# Reading a nanobody interface with Asp3

The starting design is a nanobody that sits against the β-strands of accessory Sec system protein Asp3 from Lachnospiraceae. All structures and binding effects described here come from computation, not from measurement.

Target sequence: MTGEKWTIYWNEYSSDTYLYGSEIWYHGKTDVEFQNMLMPPGTVIKQWHSKTNYQAQRIEPALPMIDGESEYRVTVAIDCQEGEAWMVRLLFFDKYDVEAGSVIIREGVSVFQCPLKTYSYRMQLINGGMTRFHFHSIVIEEIEYEPEVEEETKRRWWKRKSGKKKASGKLDDKKSEKGMNPGKKDCK

Starting nanobody: QVQLVESGGGSVQAGGSLRLSCAASGSISSLGIIGWYRQAPGKQRELVAAIYGTDTPTYADFVKGRFTISRDNAKNTVYLQMNSLKPEDTAVYYCKAQPIRRVGRPPSPDYWGQGTQVTVSS

Modelled complex:
Amino acid sequence: MTGEKWTIYWNEYSSDTYLYGSEIWYHGKTDVEFQNMLMPPGTVIKQWHSKTNYQAQRIEPALPMIDGESEYRVTVAIDCQEGEAWMVRLLFFDKYDVEAGSVIIREGVSVFQCPLKTYSYRMQLINGGMTRFHFHSIVIEEIEYEPEVEEETKRRWWKRKSGKKKASGKLDDKKSEKGMNPGKKDCK
Amino acid sequence: QVQLVESGGGSVQAGGSLRLSCAASGSISSLGIIGWYRQAPGKQRELVAAIYGTDTPTYADFVKGRFTISRDNAKNTVYLQMNSLKPEDTAVYYCKAQPIRRVGRPPSPDYWGQGTQVTVSS
Repeated sequence: MTGEKWTIYWNEYSSDTYLYGSEIWYHGKTDVEFQNMLMPPGTVIKQWHSKTNYQAQRIEPALPMIDGESEYRVTVAIDCQEGEAWMVRLLFFDKYDVEAGSVIIREGVSVFQCPLKTYSYRMQLINGGMTRFHFHSIVIEEIEYEPEVEEETKRRWWKRKSGKKKASGKLDDKKSEKGMNPGKKDCK
Repeated sequence: QVQLVESGGGSVQAGGSLRLSCAASGSISSLGIIGWYRQAPGKQRELVAAIYGTDTPTYADFVKGRFTISRDNAKNTVYLQMNSLKPEDTAVYYCKAQPIRRVGRPPSPDYWGQGTQVTVSS
């Protein structure tokens, strides 16, 4: 089981930020207040990169390296007004800078699988109707693949829909969690 | 399907304390964000505090260190400890849970409790 976790902050020095008509207050590493009353929905407010041309730009990458086919939990900590929305888009590229996939995150905690051929990626905070918000962090955490949950979801969809897509397996632990391994304490 | 039940509301004098509880039916480990919101008469509902799946808390600006959100996974319960209460804290307090989403799957809806009244007298 991996458990690597990376916390991504606003970092005023390392990434593209939409500045036209924007007011930004840096209350601390974990609290950046952003306001723009004229920003259209769909605007990329800020972008982070997993790869930079350090020789030319002297900027270190803001995003961790992640592995193709591994699963990651993304926790987005942004405070905005009720009814306002944001999106976080991940764009994945192969070693030839050809798009290998993309992911749109609309909820505070989401799980995605990194595309197989991923060599680099960008993370974009996209305006969905906010005018003022507080950005705290985005946490990327590598998680253990949970086949039992995925299999149950596939079976439900299969049973409900004409079976056009997408069981069973062993589980992890107790008190909380589990599997059917010899020598494992968790029974059930 | 998760049901949320708030408790611990009531009346208190200014400067007093209350502890709100949000008990969840079912496993809280499948819930990504659990937060407290409040709505005073004539106002829109506003975030008070939230605790994210990594146990990171966030707080609205008006909290200013007076409230603390915490989670007990063994009891499937989230707490809001409210200290130094002011009359402007008078509101109905709601617990909200956002499930963990899997990209590419149909999302589950958010869950709301029924609310608990907090009244702070001058």

Numbering runs sequentially along each chain, without an antibody numbering scheme. The binder's CDR3 lies along a target strand, where its Arg101 and Val103 make backbone hydrogen bonds. Its Arg101, Arg102 and Arg105 form salt bridges with the target's Glu107, Glu71 and Glu150, respectively. Binder residues Ile33 (CDR1) and Ile100 (CDR3) meet the target's Val109, while Tyr52 (CDR2) covers the target's Thr75, Val76 and Ala77.

Each trial alters the binder and is compared with the working design, the best one so far.

## The CDR3 strand and neighbouring CDR2

Trial 1 makes R101S, which is predicted to enhance affinity over the starting design. Serine gives up the salt bridge to the target's Glu107 and the contact with its Ser110, but still touches Glu107 and keeps the backbone hydrogen bonds to target Val109 and Val111. The binder resettles, bringing its Pro107 against Glu107. The backbone pairing seems to matter more here than the charge, and R101S enters the working design.

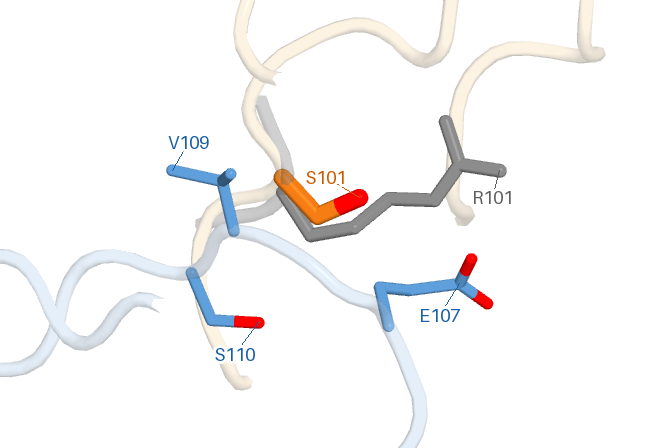
R101S near the target's Glu107, Val109 and Ser110, with the old side chain in gray, the new one in orange and target residues in blue. Each close-up shows one of several predicted models, with close polar atoms joined by dashes; only those that persist from model to model count as bonds in the text.

In trial 2, the Y52M change in CDR2 is predicted to hurt binding badly. Tyrosine rests on the target's Thr75 and Ala77, whereas the methionine variant cannot be placed reliably. A flexible chain may be a poor replacement for a broad, rigid ring on this surface.

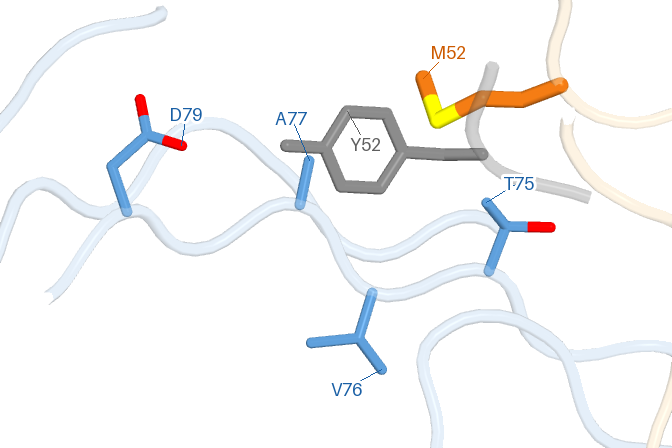
Y52M beside target residues Thr75, Val76, Ala77 and Asp79.

The S101Q variant of trial 3 is a much weaker predicted binder than the working design. Serine pairs with the target strand and touches its Glu107, but with glutamine no dependable complex emerges. Size alone does not explain this, since the longer arginine was accommodated.

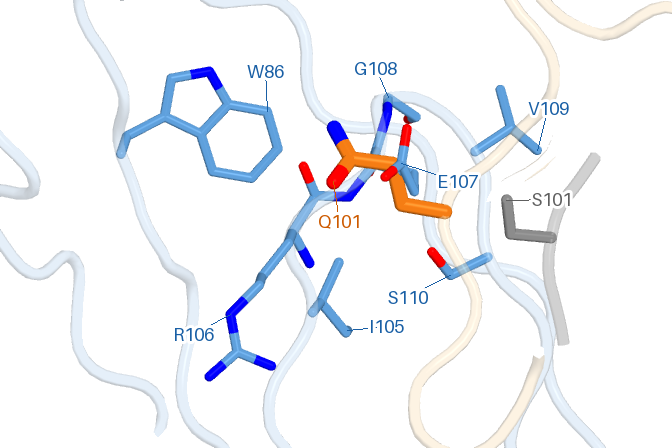
S101Q laid onto the earlier design's pose, near target residues Glu107, Gly108, Val109 and Ser110.

V103M, in trial 4, is expected to reduce affinity sharply. The binder's valine nestles against the target's own Val103 and Phe112 and hydrogen-bonds to the backbone of target Val111. Methionine leaves the placement uncertain. Valine is compact and favors β-strands, which plausibly serves both jobs.

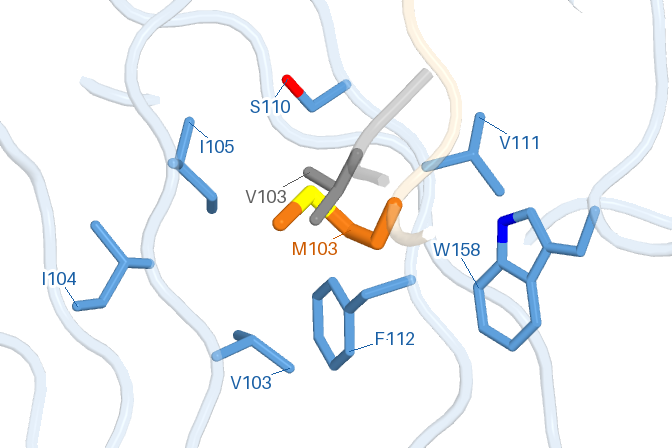
V103M with the target's Val103, Val111 and Phe112.

## CDR3 and the acidic residues

Trial 5 combines R102P and R105Y, and the pair is predicted to hurt binding severely. In the working design, Arg102 bridges to the target's Glu71, while Arg105 only grazes its Val149. The variant has no trustworthy binding mode. Proline removes a charge and constrains the backbone between two strand-pairing residues, making it a suspect, but the two effects cannot be separated.

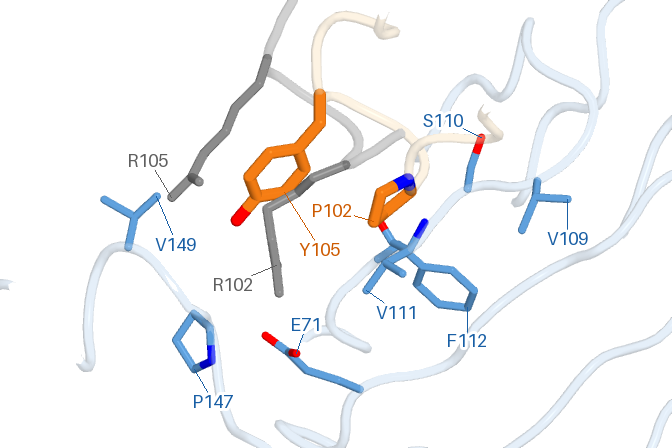
R102P and R105Y laid onto the earlier design's pose, near target residues Glu71, Val111 and Val149.

The P107R variant of trial 6 is computed to bind about as well as the working design. Arginine keeps proline's contact with the target's Glu107 and adds a salt bridge, and the binder's Ser101 now reaches target Ser110. An exposed ion pair may barely repay the cost of shedding water and ordering a long side chain. Proline stays.

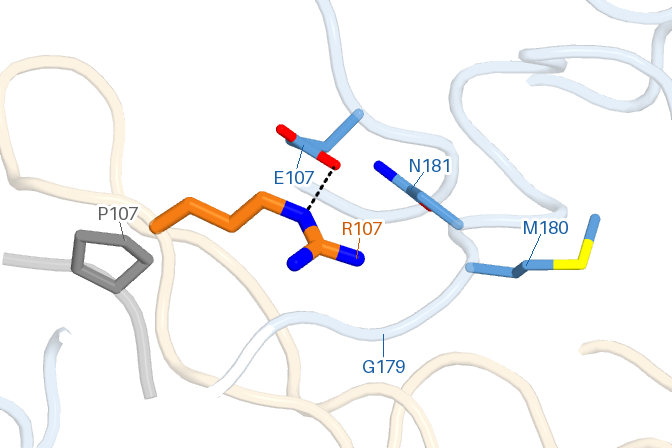
P107R near the target's Glu107 and Met180, with the old binder laid onto the new pose.

## CDR1, CDR2 and the face of the strands

Trial 7 makes Y52L, which is predicted to reduce affinity greatly. Tyrosine's contacts with the target's Thr75 and Ala77 give way to an unresolved placement. As with methionine, hydrophobicity alone appears insufficient.

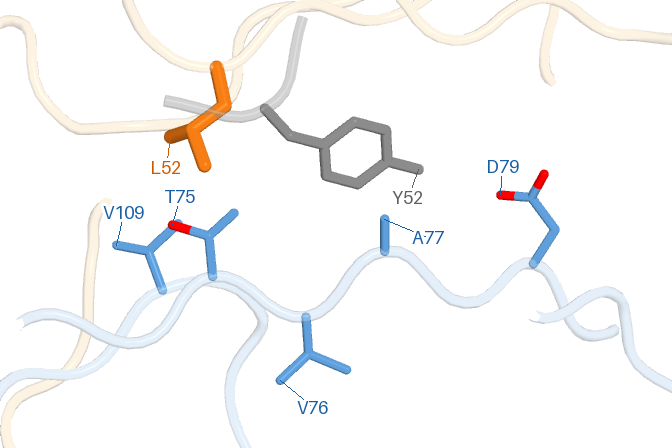
Y52L laid onto the earlier design's pose, beside target residues Thr75, Val76 and Ala77.

In trial 8, the G32V change in CDR1 is modelled as very harmful to binding. Glycine only brushes the target's Val109, and valine yields no reliable complex. So light a contact explains little, though the loop may need glycine's small size or backbone freedom.

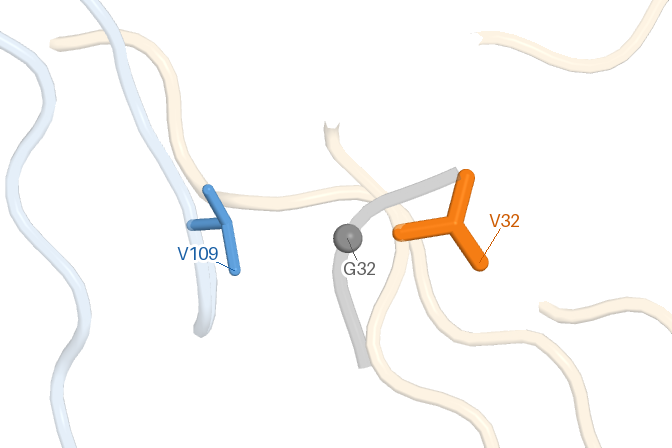
G32V laid onto the earlier design's pose, next to the target's Val109.

Trial 9 joins Y52N and S101T, giving a far weaker predicted binder. Both the ring against the target's Thr75 and Ala77 and the serine beside its Glu107 are replaced, and the binder's position becomes uncertain. Losing tyrosine could be enough, judging by the earlier trials, so threonine's own effect is unknown.

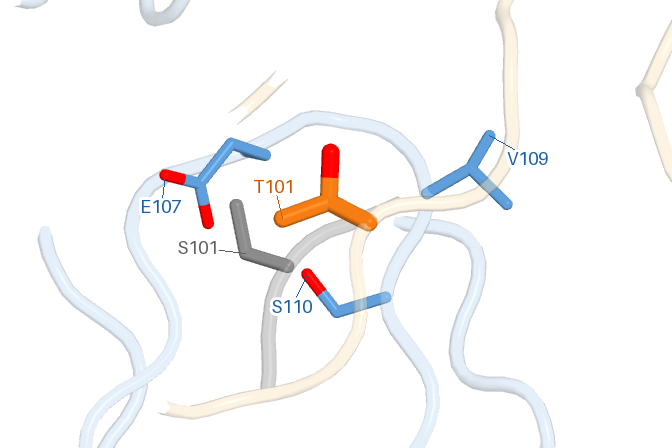
S101T, one of this trial's two substitutions, near target residues Glu107, Val109 and Ser110.

T56I and T58V, made together in CDR2 in trial 10, are predicted to enhance affinity substantially. Thr56 has no lasting target contact, whereas isoleucine reaches the target's Val139. Val58 keeps threonine's contact with target His136 and adds Asp79. As the binder adjusts, its Tyr52 gains a hydrogen bond to the backbone of target Ile78, and its Ile33 leaves target Val109. Nonpolar groups are cheaper to bury than hydroxyls, which may explain the gain, though neither substitution can be credited alone. Both join the working design.

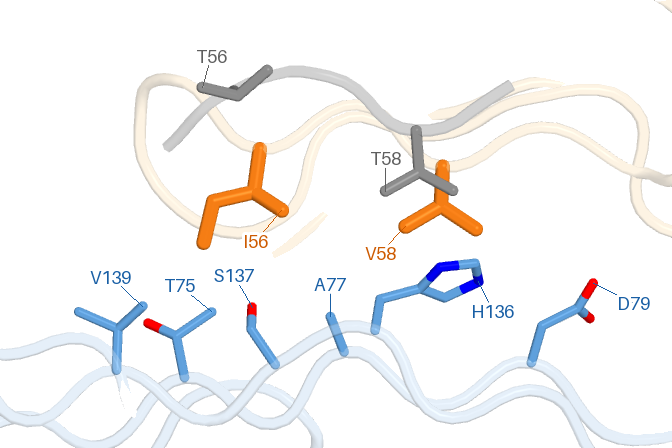
T56I and T58V with target residues Asp79, His136 and Val139.

In trial 11, the G53A change is expected to hurt binding considerably. Glycine, next to Tyr52 in CDR2, skims the target's Thr75 and Val109, while alanine holds no stable contact. The binder moves, its Tyr52 loses target Val76 and the hydrogen bond to Ile78, and its Asp55 loses a salt bridge to target Lys5. Even a methyl group seems to disturb how this loop sits.

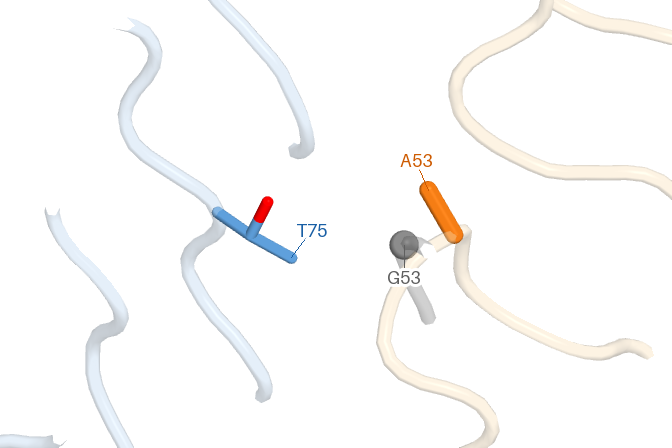
G53A beside the target's Thr75.

The I33V variant of trial 12 is a stronger predicted binder than the working design. Both side chains lie against the target's Gly108, but with valine the binder settles differently and its Gln98, in CDR3, hydrogen-bonds to that glycine's backbone. Trimming one carbon may allow a closer fit. I33V is carried forward.

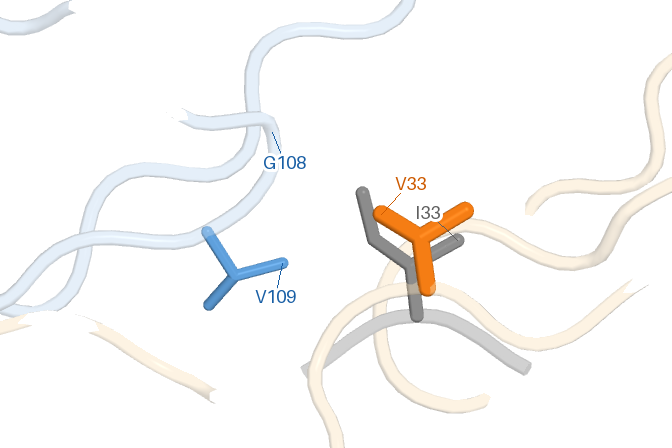
I33V near target residues Gly108 and Val109.

## Along the paired strand

S101N, in trial 13, is predicted to preserve affinity. Asparagine retains the backbone bonds to the target's Val109 and Val111 and the contact with Glu107, and also touches Ser110. In the framework, the binder's Lys64 gains a salt bridge to target Asp31. These additions bring no clear benefit, so serine remains.

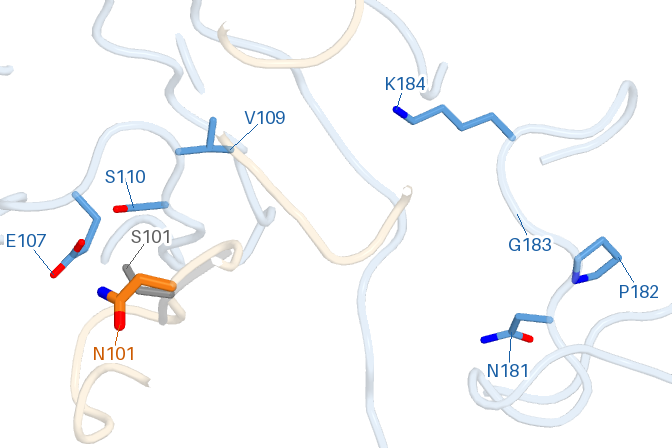
S101N with the target's Glu107, Val109 and Ser110.

Trial 14 pairs G32V with R102Y, a combination predicted to hurt binding heavily. It replaces the glycine near the target's Val109 and the arginine that bridges to its Glu71, and no convincing complex results. G32V was already damaging alone, so this says little about tyrosine at position 102.

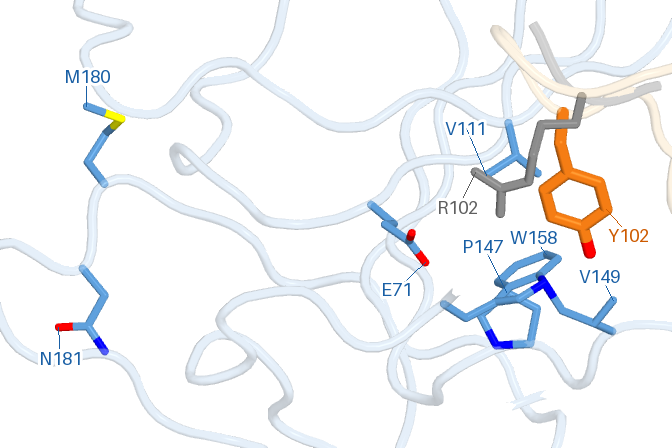
R102Y, one of this trial's two substitutions, near target residues Glu71 and Val111.

## The CDR2 turn

The Y52P variant of trial 15 is modelled as a much weaker binder. Tyrosine now lies over the target's Val76 and Ala77 and hydrogen-bonds to its Ile78, whereas proline touches only Thr75. The binder's Val58 also loses target Asp79, and its Gln98 loses the bond to target Gly108. Tyrosine therefore seems to help position the wider interface.

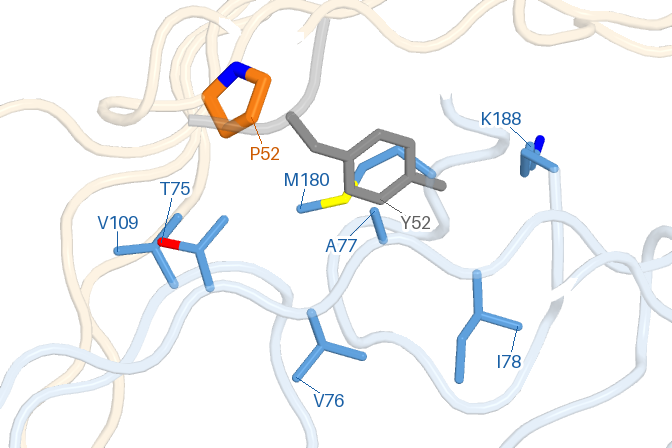
Y52P beside target residues Thr75, Val76, Ala77 and Ile78.

G53I, in trial 16, is predicted to reduce affinity. Isoleucine presses against the target's Val109, which glycine hardly reaches, and the binder's Tyr52 and Thr54 gain contacts around target Thr75. However, the binder's Val33, Tyr52 and Asp55 lose their links to target Gly108, Ile78 and Lys5, respectively. The new packing may offset some of the damage, since alanine fares worse. Glycine stays.

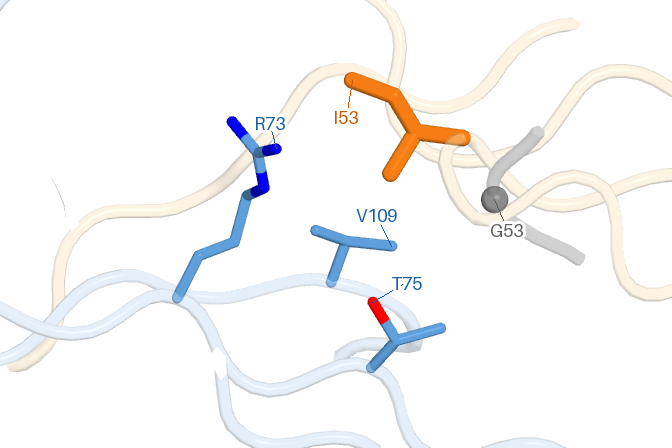
G53I with the target's Arg73, Thr75 and Val109.

In trial 17, the G53H change is computed to hurt binding markedly. Unlike glycine, histidine hydrogen-bonds to the target's Arg73 and leans on both it and Val109, while the binder's Tyr52 gains target Thr75. Yet the salt bridge from binder Asp55 to target Lys5 breaks, as it does with alanine and isoleucine. New local contacts apparently cannot make up for reseating the loop.

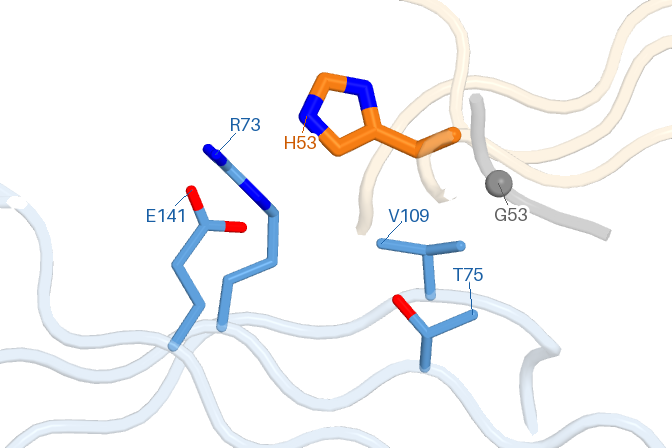
G53H near target residues Arg73, Thr75 and Val109.

## What the target wants

The best design is that of trial 12, carrying I33V, T56I, T58V and R101S. It is predicted to bind far better than the starting design, with a confidently modelled interface.

Final nanobody: QVQLVESGGGSVQAGGSLRLSCAASGSISSLGVIGWYRQAPGKQRELVAAIYGTDIPVYADFVKGRFTISRDNAKNTVYLQMNSLKPEDTAVYYCKAQPISRVGRPPSPDYWGQGTQVTVSS

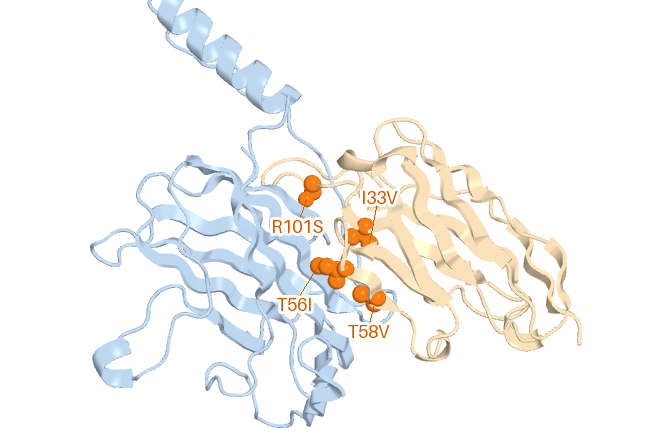
The whole final complex, with the target in pale blue, the binder in pale orange and side chains that differ from the start as orange spheres.

The predictions favor a CDR3 that pairs its backbone with the target's Val109 and Val111. On the binder, that goes with serine or asparagine at 101 and a compact valine at 103, against target Val103 and Phe112. The binder's Ile100 covers target Val109, and its Arg102 bridges to target Glu71, though neither was tested alone.

In CDR2, they favor Tyr52, with its ring over target Val76 and Ala77 and a hydrogen bond to the backbone of Ile78. Gly53 appears to let the binder's Asp55 reach target Lys5, and the nonpolar Ile56 and Val58 are favored as a pair. In CDR1, glycine suits position 32, and valine at 33 goes with a hydrogen bond from the binder's Gln98 to target Gly108.

The predictions argue against replacing the binder's Tyr52 or Gly53, and against valine at 32, glutamine at 101 or methionine at 103. A salt bridge to the target's Glu107 brings no predicted advantage, and added contacts are a poor trade when they displace those already holding the loops.